Reshaping a minibinder against a bacterial SipW-cognate class signal peptide

The starting design is a 63-residue minibinder, with a glycine- and serine-rich leader and two helices that lie across strands and a loop of the target, a bacterial protein annotated as a SipW-cognate class signal peptide. All structures here, and all verdicts on whether binding gains, loses or holds, come from computation, not experiment.

Target sequence: MSIRRTLAALAATAALVFAGAAGPALAGSPHFIKNATSAHLSGVDLVVDFKEAGLESGAVETVVASADLSATYSCVNGGNNVPSDPKKTTIDSRVSGSGEFTAGQNGNIVGSVTISPTPADQALDCPNGQDATLFSVVYTNVTIEDLDSGAFLAIRGTFSS

Starting binder: NSSSDSGGGGGSLSPELVKELADFKYSTRKILRARLPDGENDPIFKEIMKLVNELVRAIRAAA

Predicted structure:
Amino acid sequence: MSIRRTLAALAATAALVFAGAAGPALAGSPHFIKNATSAHLSGVDLVVDFKEAGLESGAVETVVASADLSATYSCVNGGNNVPSDPKKTTIDSRVSGSGEFTAGQNGNIVGSVTISPTPADQALDCPNGQDATLFSVVYTNVTIEDLDSGAFLAIRGTFSS
Amino acid sequence: NSSSDSGGGGGSLSPELVKELADFKYSTRKILRARLPDGENDPIFKEIMKLVNELVRAIRAAA
């Protein structure tokens, strides 16, 4: 009985640009702040720290970070960790992480989103007696976006571990 | 196996849908940037991405 608000959601998208006023922030032009938005590795994960401005105070936003992942895996014997030159398989994909964030009184969000590589046992199907193991990751074409506001930023760099 | 049931309808989107929407927008931006003469500064790029953003918001609201 509720929520036939699908049509209202289309109209709400069109209202992203409001004239700002004093007091709680109204939506302006939502955008990521380049010099406060960056990525770094934490082990094999890519952590994207960000700041977004121009949001309406109290708005709840879904923020998604994504990257192209080139990950190298191998099947290794369970009793012997790594042969001197194991056969390696590199798989390319696009991976993402997301979170929900609420804009403060000033219309800003500061937060982070973590991208993780596909787990080795999901990426590679090894014969009995062998374990799938992740050897390296390379992240490129890193992007962050707010699915509600439409803000988008490409983050330059290649991140390898 | 099957469901990691995080899907509560109504409020939050499943992580899988969030990723699909993000991938759709990323692919759309790439195609437009490559085909339009002024890339992301082209007025057509901006108009189409506005419509794409509106569609994504509607899909999220309906989920």
């Amino acid at each position: 009985m509720s929520i036939r608000r699908t049509l209202a959601a289309l109209a709400a998208t069109a209202a992203l640009v409001f004239a700002g006023a004093a007091g709680p922030a109204l939506a302006g032009s939502p955008h990521f702040i380049k010099n406060a938005t960056s990525a770094h590795l934490s082990g094999v994960d890519l952590v994207v720290d960000f700041k977004e401005a121009g949001l309406e105070s109290g708005a709840v936003e879904t923020v998604v970070a994504s990257a192209d992942l080139s990950a190298t895996y191998s099947c290794v014997n369970g009793g012997n960790n790594v042969p001197s030159d194991p056969k390696k398989t590199t798989i390319d994909s696009r991976v993402s992480g997301s979170g929900e964030f609420t804009a403060g009184q000033n219309g800003n969000i500061v937060g982070s989103v973590t991208i993780s590589p596909t787990p080795a046992d999901q990426a590679l199907d090894c014969p009995n007696g062998q374990d799938a193991t992740l050897f390296s990751v390379v992240y490129t074409n890193v992007t962050i976006e707010d699915l509600d506001s439409g803000a988008f930023l490409a983050i330059r760099g290649t991140f390898s571990s | 196996n099957s469901s990691s049931d995080s899907g509560g309808g109504g409020g939050s989107l499943s992580p899988e849908l969030v990723k699909e929407l993000a991938d759709f927008k990323y692919s759309t931006r790439k195609i437009l940037r490559a085909r339009l003469p002024d890339g992301e500064n082209d007025p057509i790029f901006k108009e189409i991405m506005k419509l794409v953003n509106e569609l994504v918001r509607a899909i999220r609201a309906a989920a």

On the binder's first helix, Val18 and Ala22 rest on target Val64, while Lys19, Lys25, Tyr26 and Arg29 reach target Arg94, Glu145 and Phe152. On the second, Val56, Arg57 and Arg60 meet the target loop at Leu147 and Asp148. Binder Ser12 hydrogen-bonds to target Glu100. Every substitution is in the binder, and each mutant is built from and compared with the template, the best design so far.

What happens with Lys25 to Arg and Glu54 to Arg? Lys25 forms a salt bridge with target Glu145, while Glu54 has no steady partner.

Result: The mutant ranks about the same, and the template stays. In a shifted pose, Arg25 keeps the bridge, hydrogen-bonds to the backbone of target Gly150 and Ala151, and leans on Phe152. Arg54 finds no partner. The extra contacts bring no evident gain.

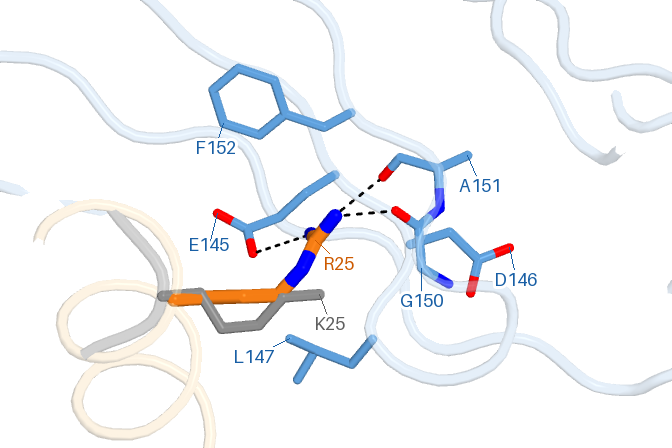
Lys25 to Arg near target Glu145, Gly150 and Phe152, with the old side chain gray, the new one orange and target residues blue. Only one of the repeated predictions is pictured each time, with dashes for its possible hydrogen bonds; a bond that most other predictions lack is treated as absent in the text.

What about Lys19 to Pro, Arg29 to Tyr, Arg33 to Leu and Asn53 to Tyr? Lys19 hydrogen-bonds to the backbone of target Arg94, Arg29 lies against target Phe152, Arg33 is free, and Asn53 grazes target Gly150.

Result: Predicted affinity falls sharply, and no reliable pose emerges. Proline lacks a backbone NH and may disrupt the first helix, though any of the four could contribute.

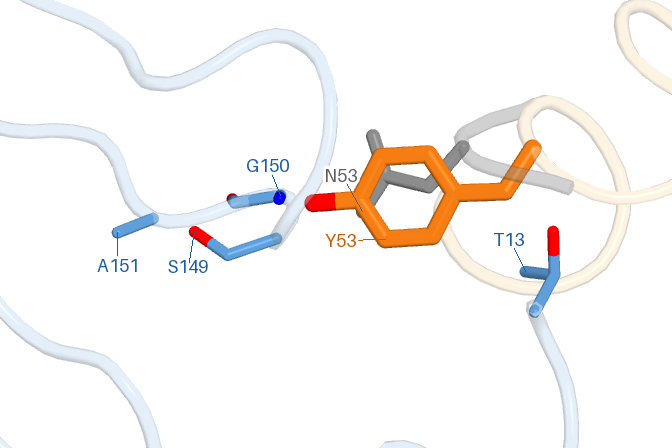
Asn53 to Tyr, overlaid on the template's pose, near target Ser149 and Gly150.

How do Val18 to Leu, Glu54 to Pro, Arg57 to Glu and Ala58 to Gly fare? Val18 rests on target Thr62 and Val64, and Arg57 hydrogen-bonds to the backbone of target Asp148. The other two make no lasting contact.

Result: This mutant ranks far worse and cannot be placed with confidence. Proline and glycine probably weaken the second helix, and glutamate cannot donate arginine's hydrogen bond.

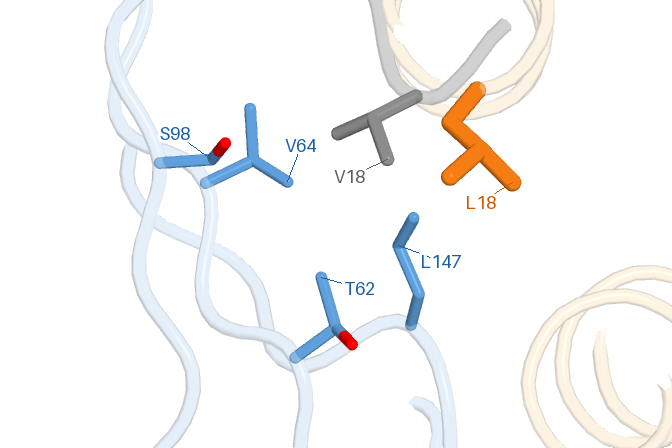
Val18 to Leu, overlaid on the template's pose, near target Thr62 and Val64.

What follows from Asp23 to Glu, Arg29 to Phe, Arg60 to His and Ala62 to Tyr? Asp23 brushes target Arg94 and Ser96, Arg29 contacts target Phe152, and Ala62 is free. Arg60 hydrogen-bonds to target Thr62, lies on Leu147 and forms a salt bridge with Asp148.

Result: Predicted affinity falls steeply, leaving the pose uncertain. Histidine, shorter and mostly neutral, is unlikely to do all three jobs of Arg60, although it is not tested alone.

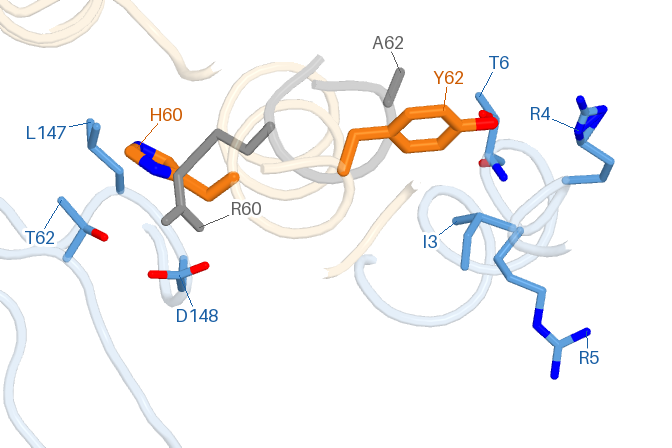
Arg60 to His and Ala62 to Tyr, overlaid on the template's pose, near target Thr62, Leu147 and Asp148.

What do Tyr26 to Leu, Arg29 to His, Asn53 to Phe and Arg57 to Tyr do? In order, the old residues touch target Arg94 and Thr143, Phe152, Gly150 (lightly) and the Asp148 backbone.

Result: The mutant ranks much worse, with no dependable pose. Removing two arginines near an acidic stretch of the target is a plausible cause.

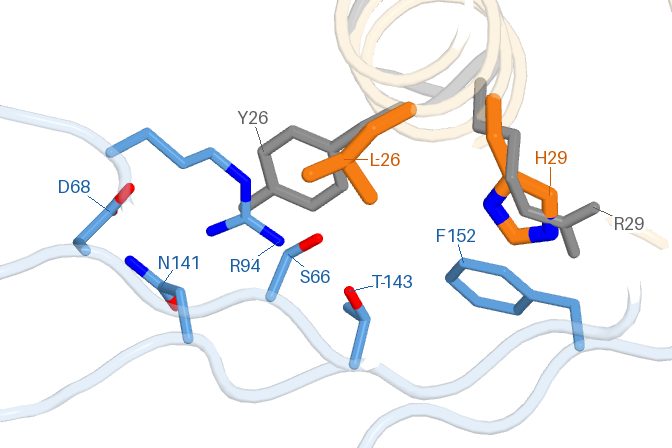
Tyr26 to Leu and Arg29 to His, overlaid on the template's pose, near target Arg94, Thr143 and Phe152.

What about Lys19 to Tyr, Lys25 to Asn, Arg29 to Ile and Arg60 to His? These four basic residues engage target Arg94, Glu145, Phe152 and Asp148, respectively.

Result: A large fall in predicted affinity comes with no trustworthy pose. The mutant gives up the positive partners of both target Glu145 and Asp148, which may be too much at once.

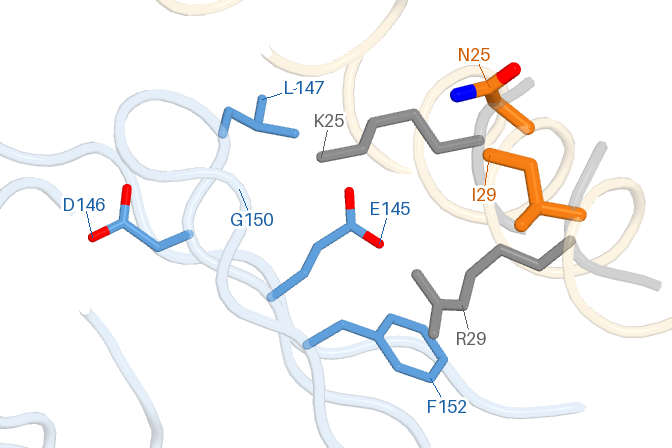
Lys25 to Asn and Arg29 to Ile, overlaid on the template's pose, near target Glu145 and Phe152.

How do Lys25 to Leu and Asn53 to Tyr fare? Lys25 pairs with target Glu145, and Asn53 only skims target Gly150.

Result: The mutant ranks better and becomes the template. Leu25 lies against target Glu145 without a salt bridge, while Tyr53 hydrogen-bonds to that glutamate and covers Gly150. The pose shifts, shedding contacts with target Ser96, Val64 and Thr143. Tyrosine may take over as the glutamate's polar partner while its ring fits over the glycine, but the two substitutions share the credit. Tyr53 evidently need not spoil a design, despite its earlier appearance alongside Pro19.

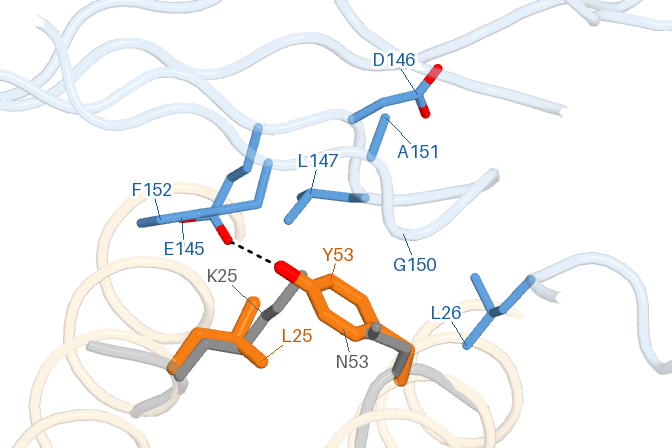
Asn53 to Tyr and Lys25 to Leu near target Glu145 and Gly150, with the earlier binder overlaid on the mutant's pose.

What comes of Tyr26 to Asp, Glu40 to Asp, Lys50 to Ala and Leu55 to Ile? Tyr26 lies against target Arg94, and the others have no steady target contact.

Result: Predicted affinity rises, and all four are carried forward. Asp26 adds a salt bridge to target Arg94, and in the adjusted pose binder Arg29 gains one with target Glu145 as Leu25 eases away. Asp40 and Ile55 touch the target only faintly, and Ala50 stays free. The new charge pairs are the likeliest explanation.

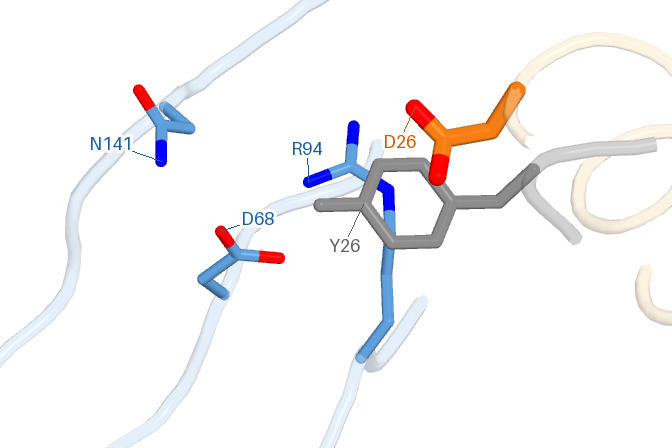
Tyr26 to Asp near target Asp68, Arg94 and Asn141.

What happens with Gly11 to Val, Leu25 to Asp, Asp40 to Met and Arg57 to Tyr? The first three lightly touch target Glu100, Glu145 and Phe152, respectively. Arg57 lies against target Asp148 and bonds to its backbone.

Result: It ranks far worse, and its placement is unresolved. Asp25 may repel target Glu145, and losing Arg57 may loosen the hold on the loop.

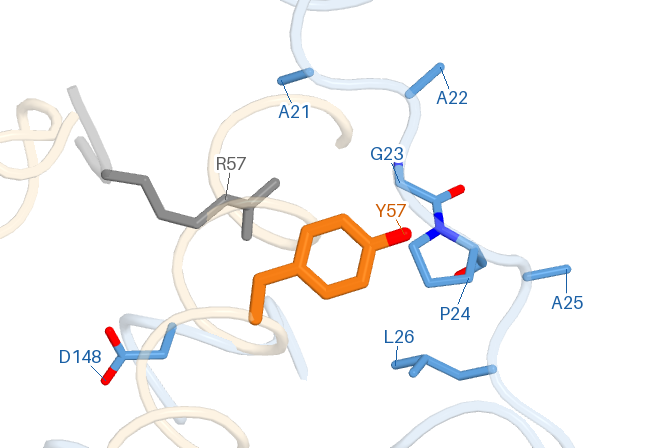
Arg57 to Tyr, overlaid on the template's pose, near target Pro24 and Asp148.

What about Gly8 to Ile, Asp26 to Phe, Asp40 to Glu and Arg57 to Tyr? Gly8 is free, Asp26 pairs with target Arg94, Asp40 brushes target Phe152, and Arg57 holds target Asp148.

Result: Predicted affinity falls a long way. In a shifted pose, Phe26 still touches target Arg94 but cannot form the salt bridge. Tyr57 and Glu40 have no steady partner, and Ile8 only grazes the target. Losing polar anchors on both helices probably explains the drop.

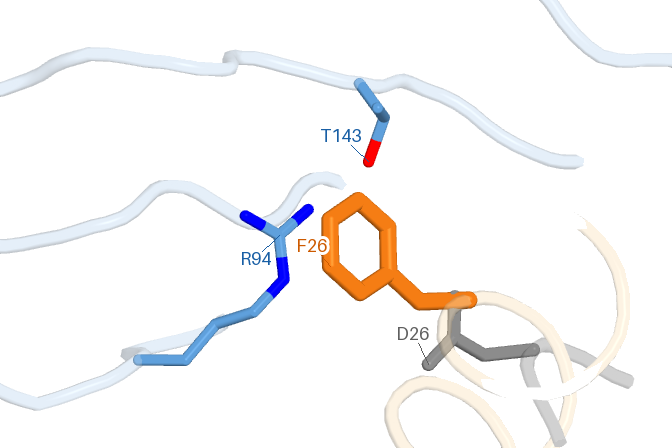
Asp26 to Phe near target Arg94 and Thr143.

What does Lys19 to Ala do? The lysine hydrogen-bonds to the backbone of target Arg94.

Result: Predicted affinity holds about level, and the template is kept. Ala19 just reaches target Ser96, and the pose moves a little of the packing elsewhere, bringing binder Val18 onto target Thr62. The hydrogen bond appears dispensable, perhaps because exposed lysines are mobile and well satisfied by water.

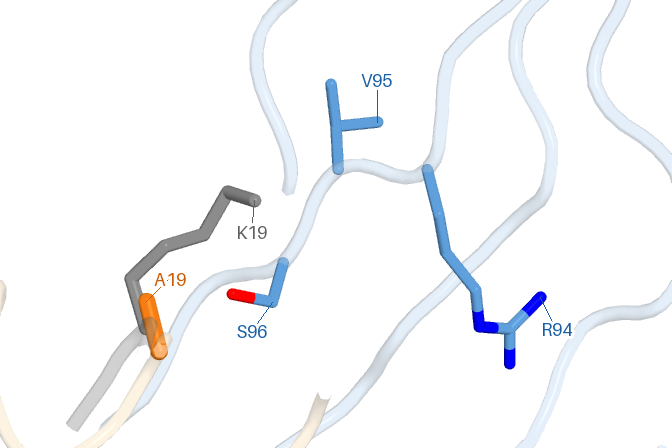
Lys19 to Ala near target Arg94, Val95 and Ser96.

What does Asp26 to Tyr do? The aspartate lies against target Arg94 and forms a salt bridge with it.

Result: The mutant ranks worse. Tyr26 keeps the packing but loses the charge pair, and the pose shifts. This single reversal shows that Asp26 contributes to the earlier predicted gain, most likely through its negative charge.

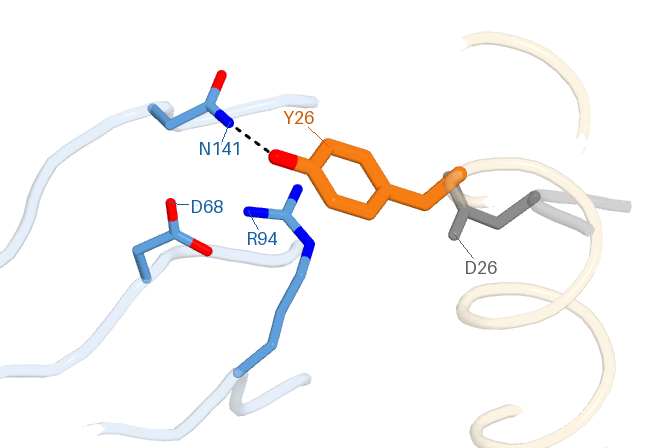
Asp26 to Tyr near target Asp68, Arg94 and Asn141.

How do Lys19 to Arg and Tyr53 to Phe fare? Lys19 bonds to the target Arg94 backbone, while Tyr53 bonds to target Glu145 and covers Gly150.

Result: Predicted affinity falls heavily. Arg19 makes only glancing contact. Phe53 spreads along target Leu147 to Gly150 with no bond to Glu145, and in the altered pose binder Arg60 loses its bond to target Thr62. Since position 19 tolerates alanine, the missing tyrosine hydroxyl is the stronger suspect, though Arg19 could also clash in charge with target Arg94.

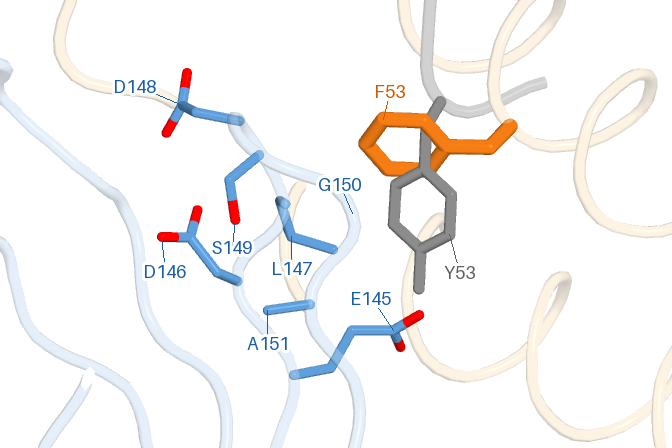
Tyr53 to Phe near target Glu145 and the Leu147 to Gly150 loop.

What follows from Leu51 to Phe, Val56 to Pro, Arg57 to Leu and Arg60 to Tyr? Leu51 rests on target Phe18 and Val56 on target Leu147, and both arginines hold target Asp148.

Result: The mutant ranks far worse and has no credible pose. It removes both partners of the aspartate and puts proline inside the second helix, and either could be enough.

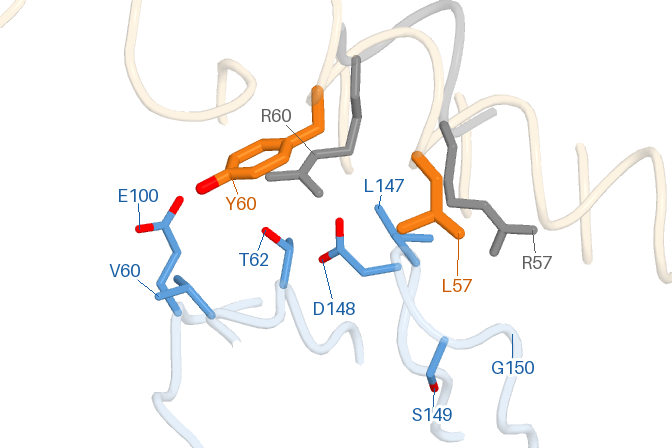
Arg60 to Tyr and Arg57 to Leu, overlaid on the template's pose, near target Thr62, Leu147 and Asp148.

What about Gly11 to Leu and Arg57 to Glu? Gly11 skims target Glu100, and Arg57 bonds to the target Asp148 backbone.

Result: Predicted affinity falls sharply, and the binder finds no settled position. Glu57 would lose the hydrogen bond and set like charges side by side, though a bulkier residue 11 may also matter.

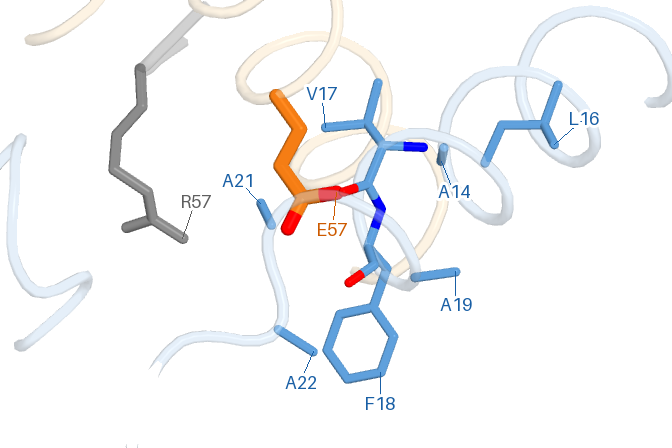
Arg57 to Glu, overlaid on the template's pose, near target Val17, Phe18 and Ala21.

What comes of Leu13 to Phe and Glu54 to Ala? Leu13, in the leader, grazes target Glu100 and Leu147. In this template, Glu54 lies on target Val17 and Phe18.

Result: The ranking is essentially unchanged, so neither is kept. The pose shifts, Phe13 only brushes target Glu100, and Ala54 loses contact. Neither side chain's packing seems to matter much.

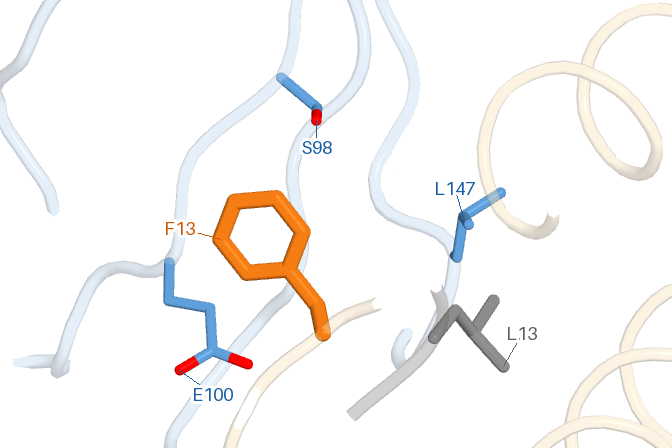
Leu13 to Phe near target Ser98, Glu100 and Leu147.

What does Leu13 to Pro do? The leucine sits just ahead of the first helix, in light contact with target Glu100 and Leu147.

Result: Predicted affinity rises, and this mutant becomes the template. Pro13 makes only faint contact with target Thr62, so contacts do not explain the gain. Proline may stiffen the leader where it joins the helix.

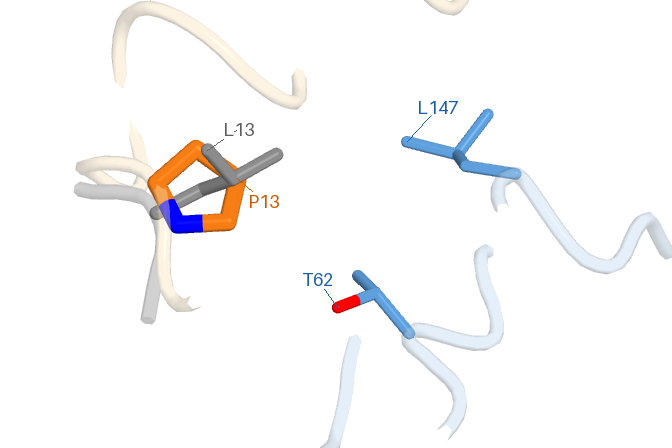
Leu13 to Pro near target Thr62 and Leu147.

What does Arg60 to Pro do? The arginine engages target Thr62, Leu147 and Asp148.

Result: It ranks worse, and the template stands. Pro60 has no steady target contact, and the pose shifts. The lost interactions probably account for the fall, perhaps with some fraying of the helix end.

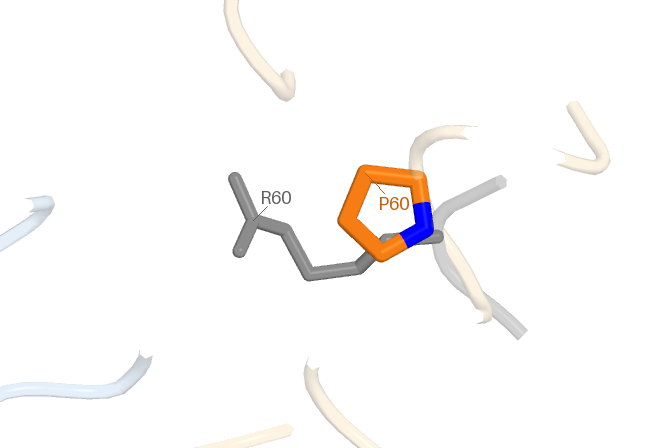
Arg60 to Pro, with the earlier binder overlaid on the mutant's pose and no target residue near enough to draw.

The best design overall is the Leu13 to Pro mutant, which also carries Leu25, Asp26, Asp40, Ala50, Tyr53 and Ile55. It ranks far better than the start, with a confidently predicted interface.

Final binder: NSSSDSGGGGGSPSPELVKELADFLDSTRKILRARLPDGDNDPIFKEIMALVYEIVRAIRAAA

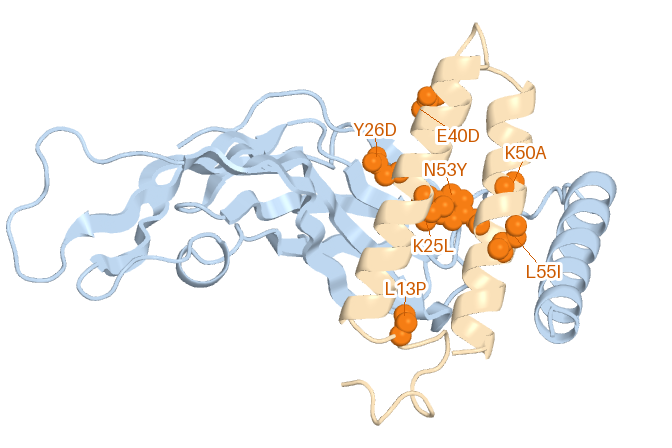
The final complex, with the target pale blue, the binder pale orange and side chains that differ from the start as orange spheres.

For this target, the predictions favor matched charges and hydrogen bonds around modest hydrophobic packing. Binder position 26 prefers aspartate to an aromatic ring opposite target Arg94. Target Glu145 is well served by binder Arg29, which also lies on Phe152, and by Tyr53, which offers a hydroxyl and covers Gly150. Arginines at binder positions 57 and 60 hold the target's Asp148 loop. The case for Arg29, Tyr53 and Arg57 is less direct, since each is only ever changed alongside other residues.

Binder Val18 on target Val64 and Ser12 on target Glu100 complete the interface, though their worth is not isolated. Proline is favored at binder position 13, while Lys19 and Glu54 appear replaceable by alanine. The predictions argue against proline within either helix, acidic side chains facing target Glu145 or Asp148, and trading the interface arginines for aromatic or greasy residues.